# Fitting a minibinder to a Fundidesulfovibrio response regulator

How do you cover a greasy surface that has carboxylates scattered around it? That is the problem at this site on a Fundidesulfovibrio response regulator, where aromatic rings and leucines lie among aspartates and glutamates. Burying hydrocarbon is favourable, but taking water from a charge is costly without a replacement partner.

Target sequence, possibly a single domain: MNILIVENDIVTGCQLAEILRSRGHEAVMVEELYCLEEIKARGSVDMVITDIFLNDVSGLQIVLDVKEFDPGIKVVAMSGGGPALVFDYLDYAREFGADAVVRKPLDEAGIAKLLEQFPCVDARDVSLVPRTPVGHS

Starting binder, 66 residues: NAPLERFRRFKREQPKSPRELREEFERFVRELLAAAADASPEVQKQAYDLIEVLRRYVERRMRRLQ

The predicted pose of the binder on its target:
């Protein structure tokens, strides 16, 4: 997949990008103000992973903007926390159109579980060679 | 949970006119500010951020209803 990462913390963003690259994806960090411009310039973005709490825009705005631009782009919202009793920002992210929500910190296992929700790579027609030969119940 | 429930209802019912859409947005704003009224300044800022995101969404939807 071609993945954009919107994250203020450069260390966190680079760690996420490296884990995604180690799993065979193209992953780059993008600045929050240029997310849509980068999507348009690339023309082939499959997923955006955004933190909810950014410096200049809300990550919730990124969710809305990306899904409005191309509903086929998968959007993942991540958060380090928030008041669950008053405002559950991950619930709002889902309602704004996020395809998945996750709590930070993300490690390799958490990213692997996230990516299992989006098996879009090589999801080709199985008429030639099925993924499982036969008899899968 | 009243503001989140109103947003879910807003999505489910999908107001069909600019007037209905504006009225639902105003109710959402009122409920969100009420829920944040005695909260910390950080939570209040987060409430304003939610309102701004939804305002832009509603404005885009109103243009489509024209």
């Amino acid at each position: 997949m071609n993945i954009l990462i919107v994250e203020n913390d450069i260390v966190t963003g680079c760690q996420l990008a490296e884990i995604l690259r180690s799993r065979g994806h193209e992953a780059v960090m993008v600045e929050e103000l240029y997310c849509l411009e980068e999507i348009k310039a690339r023309g082939s973005v499959d997923m955006v992973i955004t933190d909810i709490f950014l410096n200049d825009v809300s990550g919730l705005q990124i969710v809305l903007d990306v899904k409005e631009f191309d509903p086929g782009i998968k959007v993942v919202a991540m958060s380090g926390g928030g008041p669950a009793l008053v405002f559950d920002y991950l619930d709002y992210a889902r309602e704004f159109g996020a395809d998945a929500v996750v709590r930070k910190p993300l490690d390799e296992a958490g990213i692997a579980k996230l990516l299992e929700q989006f098996p879009c790579v090589d999801a080709r027609d199985v008429s030639l060679v099925p993924r499982t030969p036969v008899g899968h119940s | 949970n009243a503001p989140l429930e109103r947003f879910r209802r807003f999505k489910r019912e999908q107001p069909k006119s600019p007037r209905e859409l504006r009225e639902e947005f105003e109710r959402f704003v009122r409920e969100l500010l009420a829920a944040a009224a005695d909260a910390s300044p950080e939570v209040q800022k987060q409430a304003y951020d939610l309102i701004e995101v939804l305002r832009r969404y509603v404005e885009r939807r109103m243009r489509r209803l024209q």

All structures and binding outcomes here are computed, not measured. Mutations are always in the binder, and each design is compared with its parent, the best design so far.

## The binder's three helices

The starting binder has no reliable pose, so its residues have no assignable contacts. The first design changes Phe7 to Gln in helix 1 and Ala36 to Val in helix 2. Against the parent, it likely loses on predicted binding. The pose stays uncertain, and neither mutation can be singled out.

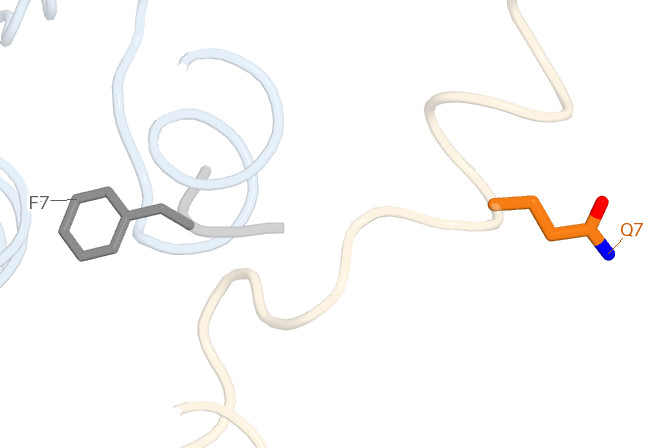
Phe7 to Gln, with the old binder overlaid on the new pose, the old side chain gray, the new orange, and no target residue (blue in these close-ups) near enough to draw. Each close-up shows one of several predicted models, with close polar atoms joined by dashes; a bond that most other predictions lack is treated as absent in the text.

Next, in helix 3, Val43 goes to Phe and Gln46 to Glu. This variant is predicted to bind less strongly than the parent. Extra bulk or another acid might be unwelcome, but no dependable pose tells us which.

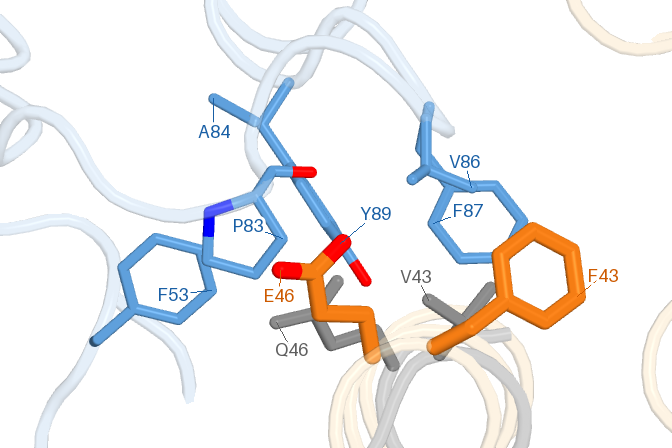
Val43 to Phe and Gln46 to Glu, with target Phe53, Val86, Phe87 and Tyr89.

Phe7 to Tyr adds just a hydroxyl to the helix 1 ring. It seems to hurt predicted binding. The placement remains unresolved, though the result hints that aromatic character alone is not enough here.

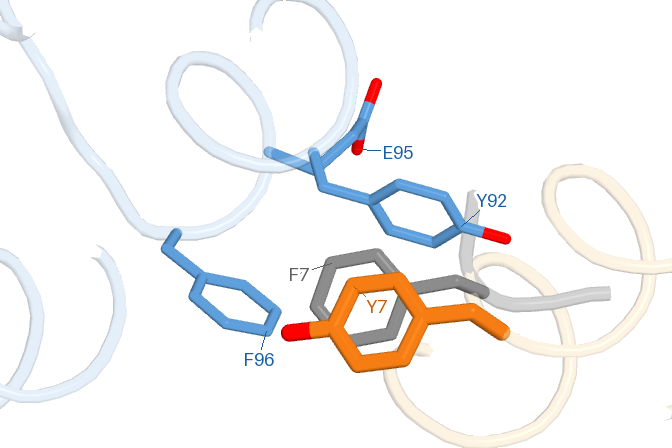
Phe7 to Tyr, with target Tyr92, Glu95 and Phe96.

With Ala36 changed to Tyr and, in helix 3, Arg60 to His, the binder is expected to bind about the same. A credible pose does appear: Tyr36 lies against target Val86 and Phe87, while His60 touches target Leu64 and hydrogen-bonds to Glu68. Those contacts bring no clear gain, and the parent stays.

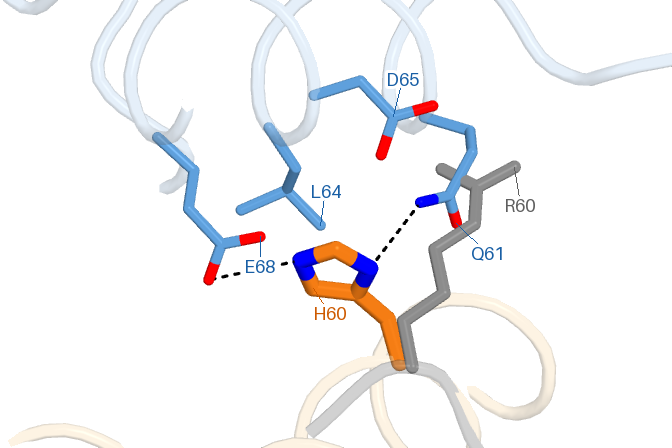
Arg60 to His, with the old binder overlaid on the new pose, beside target Gln61, Leu64, Asp65 and Glu68.

Leu50 to Gln puts an amide in the middle of helix 3. Against the parent, it likely loses in the prediction. No firm pose emerges, so a need for hydrocarbon here is only an inference.

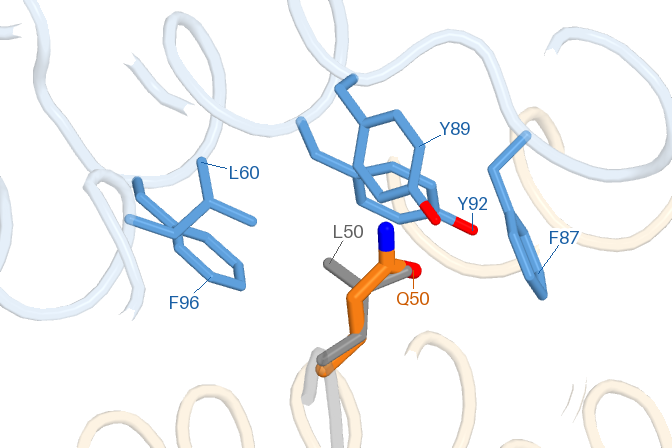
Leu50 to Gln, with target Leu60, Phe87, Tyr89, Tyr92 and Phe96.

Back in helix 1, Phe7 goes to Lys and Lys11 to Asn. The computed binding appears weaker than the parent's. Again there is no trustworthy pose, although all three replacements of Phe7 so far add polarity.

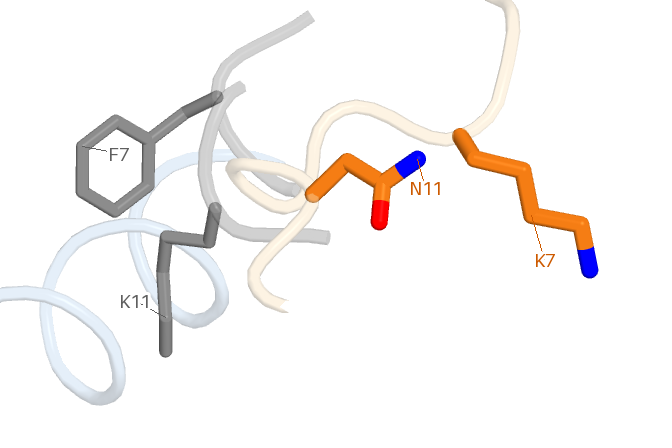
Phe7 to Lys and Lys11 to Asn, with the old binder overlaid on the new pose and no target residue near enough to draw.

Tyr57 to Ala removes a ring from helix 3. It seems to hurt modelled binding. The pose is still undefined, but lost packing surface is a reasonable guess.

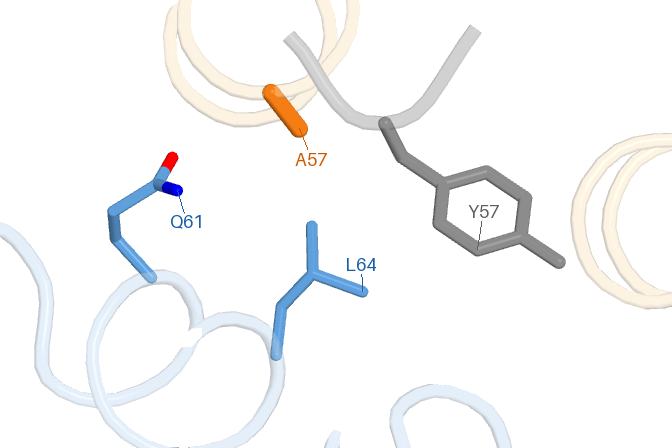
Tyr57 to Ala, with target Gln61 and Leu64.

With both Leu50 and Tyr57 changed to Ala, the binder is expected to bind worse, again without a settled pose. Since Tyr57 to Ala already loses alone, this says little about Leu50.

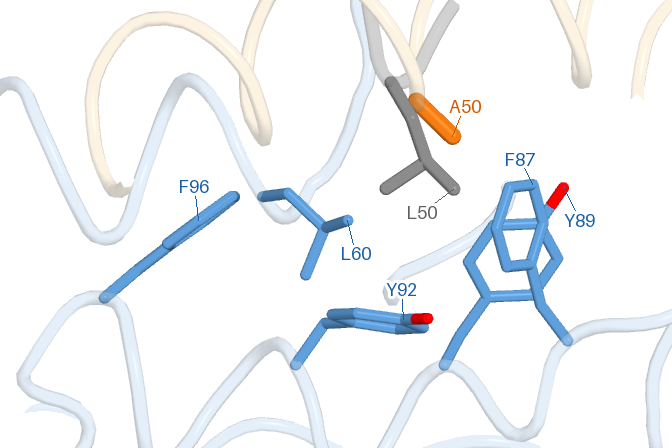
Leu50 to Ala, with target Leu60, Phe87, Tyr89, Tyr92 and Phe96.

Arg56 to Ser trades a long cation on helix 3 for a small hydroxyl. Against the parent, it likely wins on predicted binding, and it becomes the new parent. The binder now has a convincing pose, with Ser56 hydrogen-bonded to target Gln61. Perhaps the shorter side chain lets the helix settle closer.

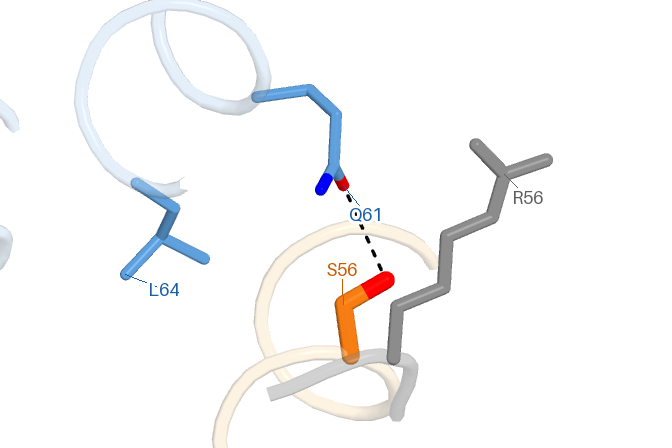
Arg56 to Ser, with target Gln61 and Leu64.

## The amino terminus and the target's Phe87 loop

Binder Asn1 hydrogen-bonds to target Asp88, and binder Phe7 rests on target Tyr92, Glu95 and Phe96. Asn1 now goes to Arg and Phe7 to Met. The variant is predicted to bind less strongly, and its pose becomes unreliable. Either mutation could be responsible, but every replacement of Phe7 has accompanied a loss, suggesting that its plain, flat ring suits this patch.

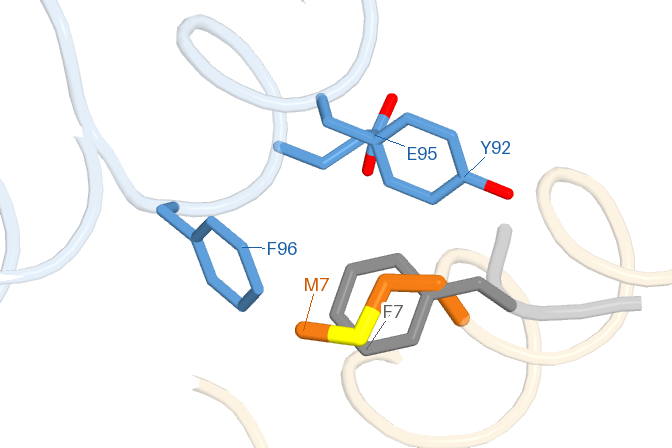
Phe7 to Met, with target Tyr92, Glu95 and Phe96.

Pro3, which only grazes target Tyr92, goes to Ala. This seems not to matter for predicted binding and is not kept. Ala3 is equally peripheral, and binder Val53 loses contact with target Leu64 at no evident cost.

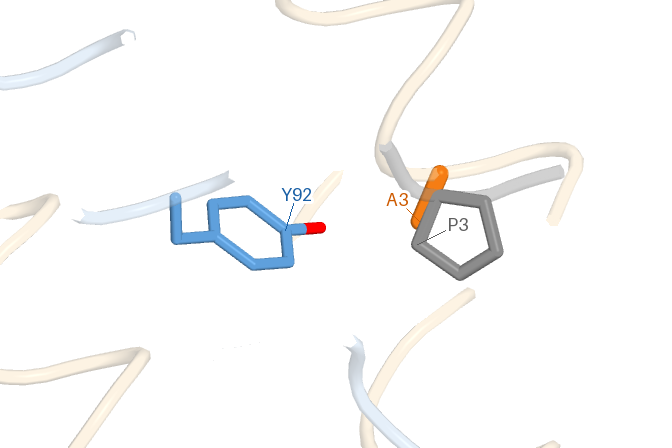
Pro3 to Ala, with target Tyr92.

The next design changes Asn1, the partner of target Asp88, to Thr, and Glu52, which brushes target Gln61, to Pro. With these in place, the binder is expected to bind about the same, so the parent stays. Thr1 gives up the hydrogen bond, Pro52 still skims Gln61, and binder Ala35 leaves target Phe87. The contacts do not explain why a mid-helix proline is tolerated.

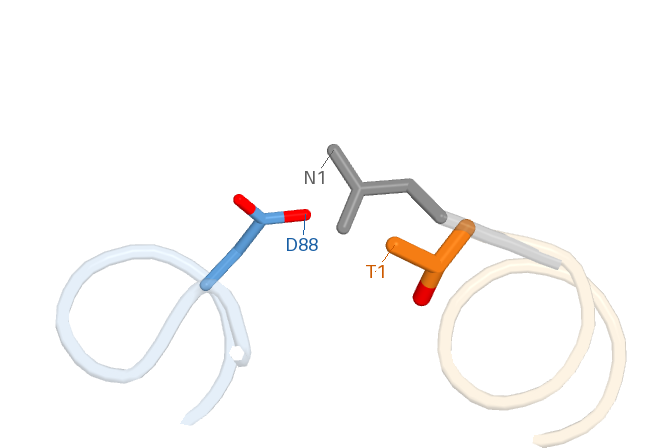
Asn1 to Thr, with target Asp88.

Pro3, at the edge of target Tyr92, goes to Val, while Leu32 in helix 2, lying against target Phe87, goes to Glu. Against the parent, this likely loses on computed binding, and the pose is no longer secure. I suspect the carboxylate beside a phenyl ring, though neither mutation is tested alone.

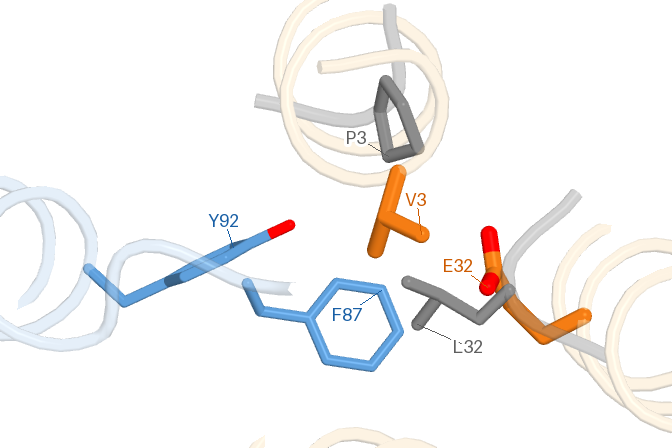
Pro3 to Val and Leu32 to Glu, with target Phe87 and Tyr92.

Leu32, on target Phe87, now goes to Val, and loop residue Ala39, which has no steady target contact, to Arg. The variant is predicted to bind more strongly, and both mutations carry forward. Val32 keeps the contact with Phe87, and Arg39 just reaches target Val86. Elsewhere, binder Arg8 gains a salt bridge to target Asp91, while binder Val53 leaves target Leu64. A small shift of the binder may explain the gain.

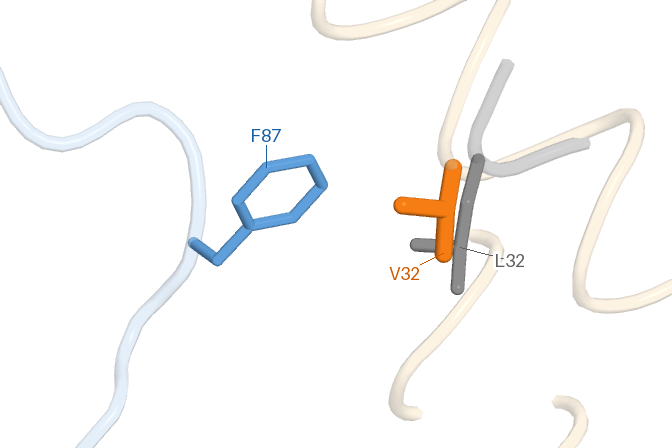
Leu32 to Val, with target Phe87.

In this parent, Asn1 only brushes target Val86, Phe87, Asp88 and Tyr92. Binder Gln46 lies against target Phe53 and Tyr89, with a backbone hydrogen bond to the latter. Changing Asn1 to Asp and Gln46 to His seems to help predicted binding greatly, giving a new parent. Asp1 nestles against target Phe87 and Asp88, hydrogen-bonding to Tyr92 and the Asp88 backbone. His46 keeps the Phe53 contact and the backbone bond but stops packing on Tyr89. The new bonds may outweigh repulsion between the two aspartates, although His46 could also contribute.

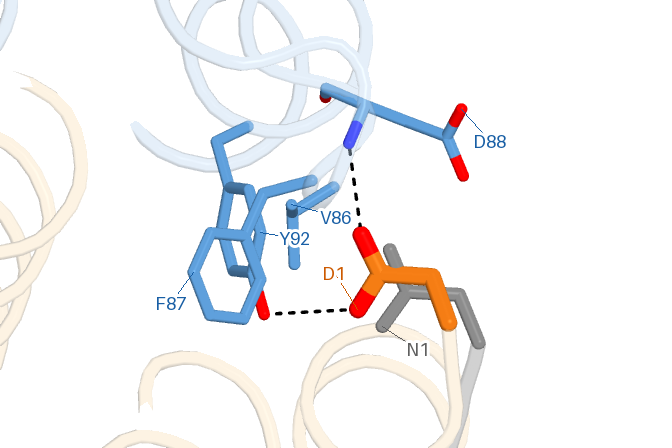
Asn1 to Asp, with target Val86, Phe87, Asp88 and Tyr92.

## Around the target's Phe96 and Phe87 rings

Binder Glu42, against target Pro83, goes to Ala, and binder Val53, among target Leu60, Gln61 and Phe96, goes to Phe. With these in place, the binder is expected to bind far worse. No reliable pose survives. A ring may overfill the space that valine occupies, though the lost Glu42 contact could matter too.

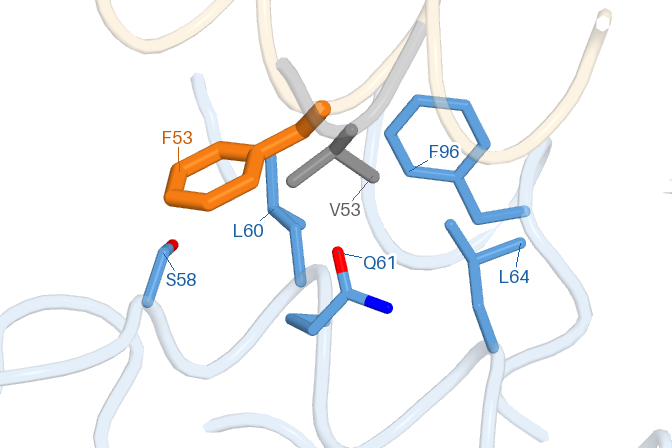
Binder Val53 to Phe, with target Ser58, Leu60, Gln61, Leu64 and Phe96.

Leu33 in helix 2, without a steady target contact, goes to Glu, and Leu54 in helix 3, against target Phe96, goes to Phe. Against the parent, the pair likely wins on predicted binding and is kept. Glu33 still has no regular partner, Phe54 meets target Phe96, and binder Lys11 gains packing on target Glu95. Ring-to-ring contact is a plausible reason, but an indirect effect of Glu33 remains possible.

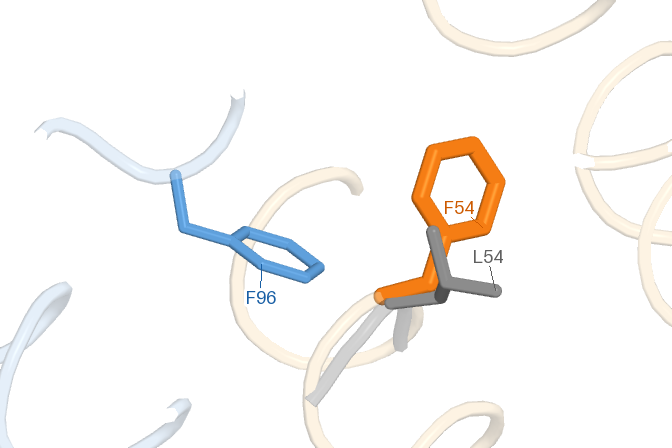
Leu54 to Phe, with target Phe96.

Val32, on target Phe87, goes to Tyr, and Phe54, on target Phe96, to Ile. This variant is predicted to bind far less strongly. Tyr32 touches target Phe87 and hydrogen-bonds to Tyr92, Ile54 still meets Phe96, and binder His46 gains packing on target Tyr89. However, binder Asp1 loses its Phe87 contact and its bond to the Asp88 backbone. The tyrosine may displace the terminus, and isoleucine may fit less well than the ring.

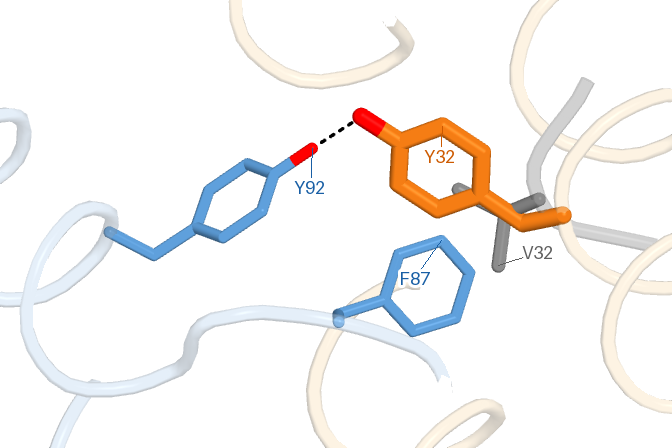
Val32 to Tyr, with target Phe87 and Tyr92.

## The whole interface

The best design carries Asn1 to Asp, Leu32 to Val, Leu33 to Glu, Ala39 to Arg, Gln46 to His, Leu54 to Phe and Arg56 to Ser. It has a well-defined pose and is predicted to bind far better than the start.

Its sequence: DAPLERFRRFKREQPKSPRELREEFERFVREVEAAAADRSPEVQKHAYDLIEVFRSYVERRMRRLQ

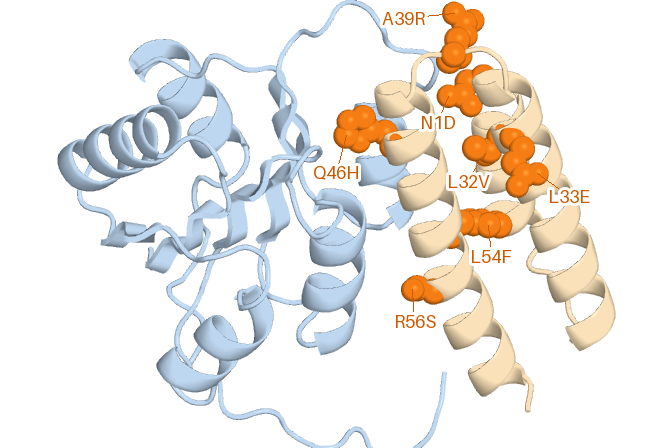
The final complex, with the target pale blue, the binder pale orange and side chains that differ from the start as orange spheres.

The predictions favor a hydrophobic centre over target Phe87, Tyr89, Tyr92 and Phe96. Binder Leu50 touches all four, flanked by rings at 7, 54 and 57 and compact aliphatic side chains at 32 and 53.

Around that centre, they favor matched polar groups: Asp1 bonding to target Tyr92 and the Asp88 backbone, His46 beside target Phe53, and a small Ser56 at target Gln61. Binder Arg8, Lys11 and Arg60 form salt bridges with target Asp91, Glu95, Asp65 and Glu68, although the need for those charges is never tested alone.

They argue against adding polarity at binder positions 7 and 50 or removing the ring at 57. More tentatively, since these mutations come in pairs, they disfavor an acid at 32 and large rings at 32 or 53.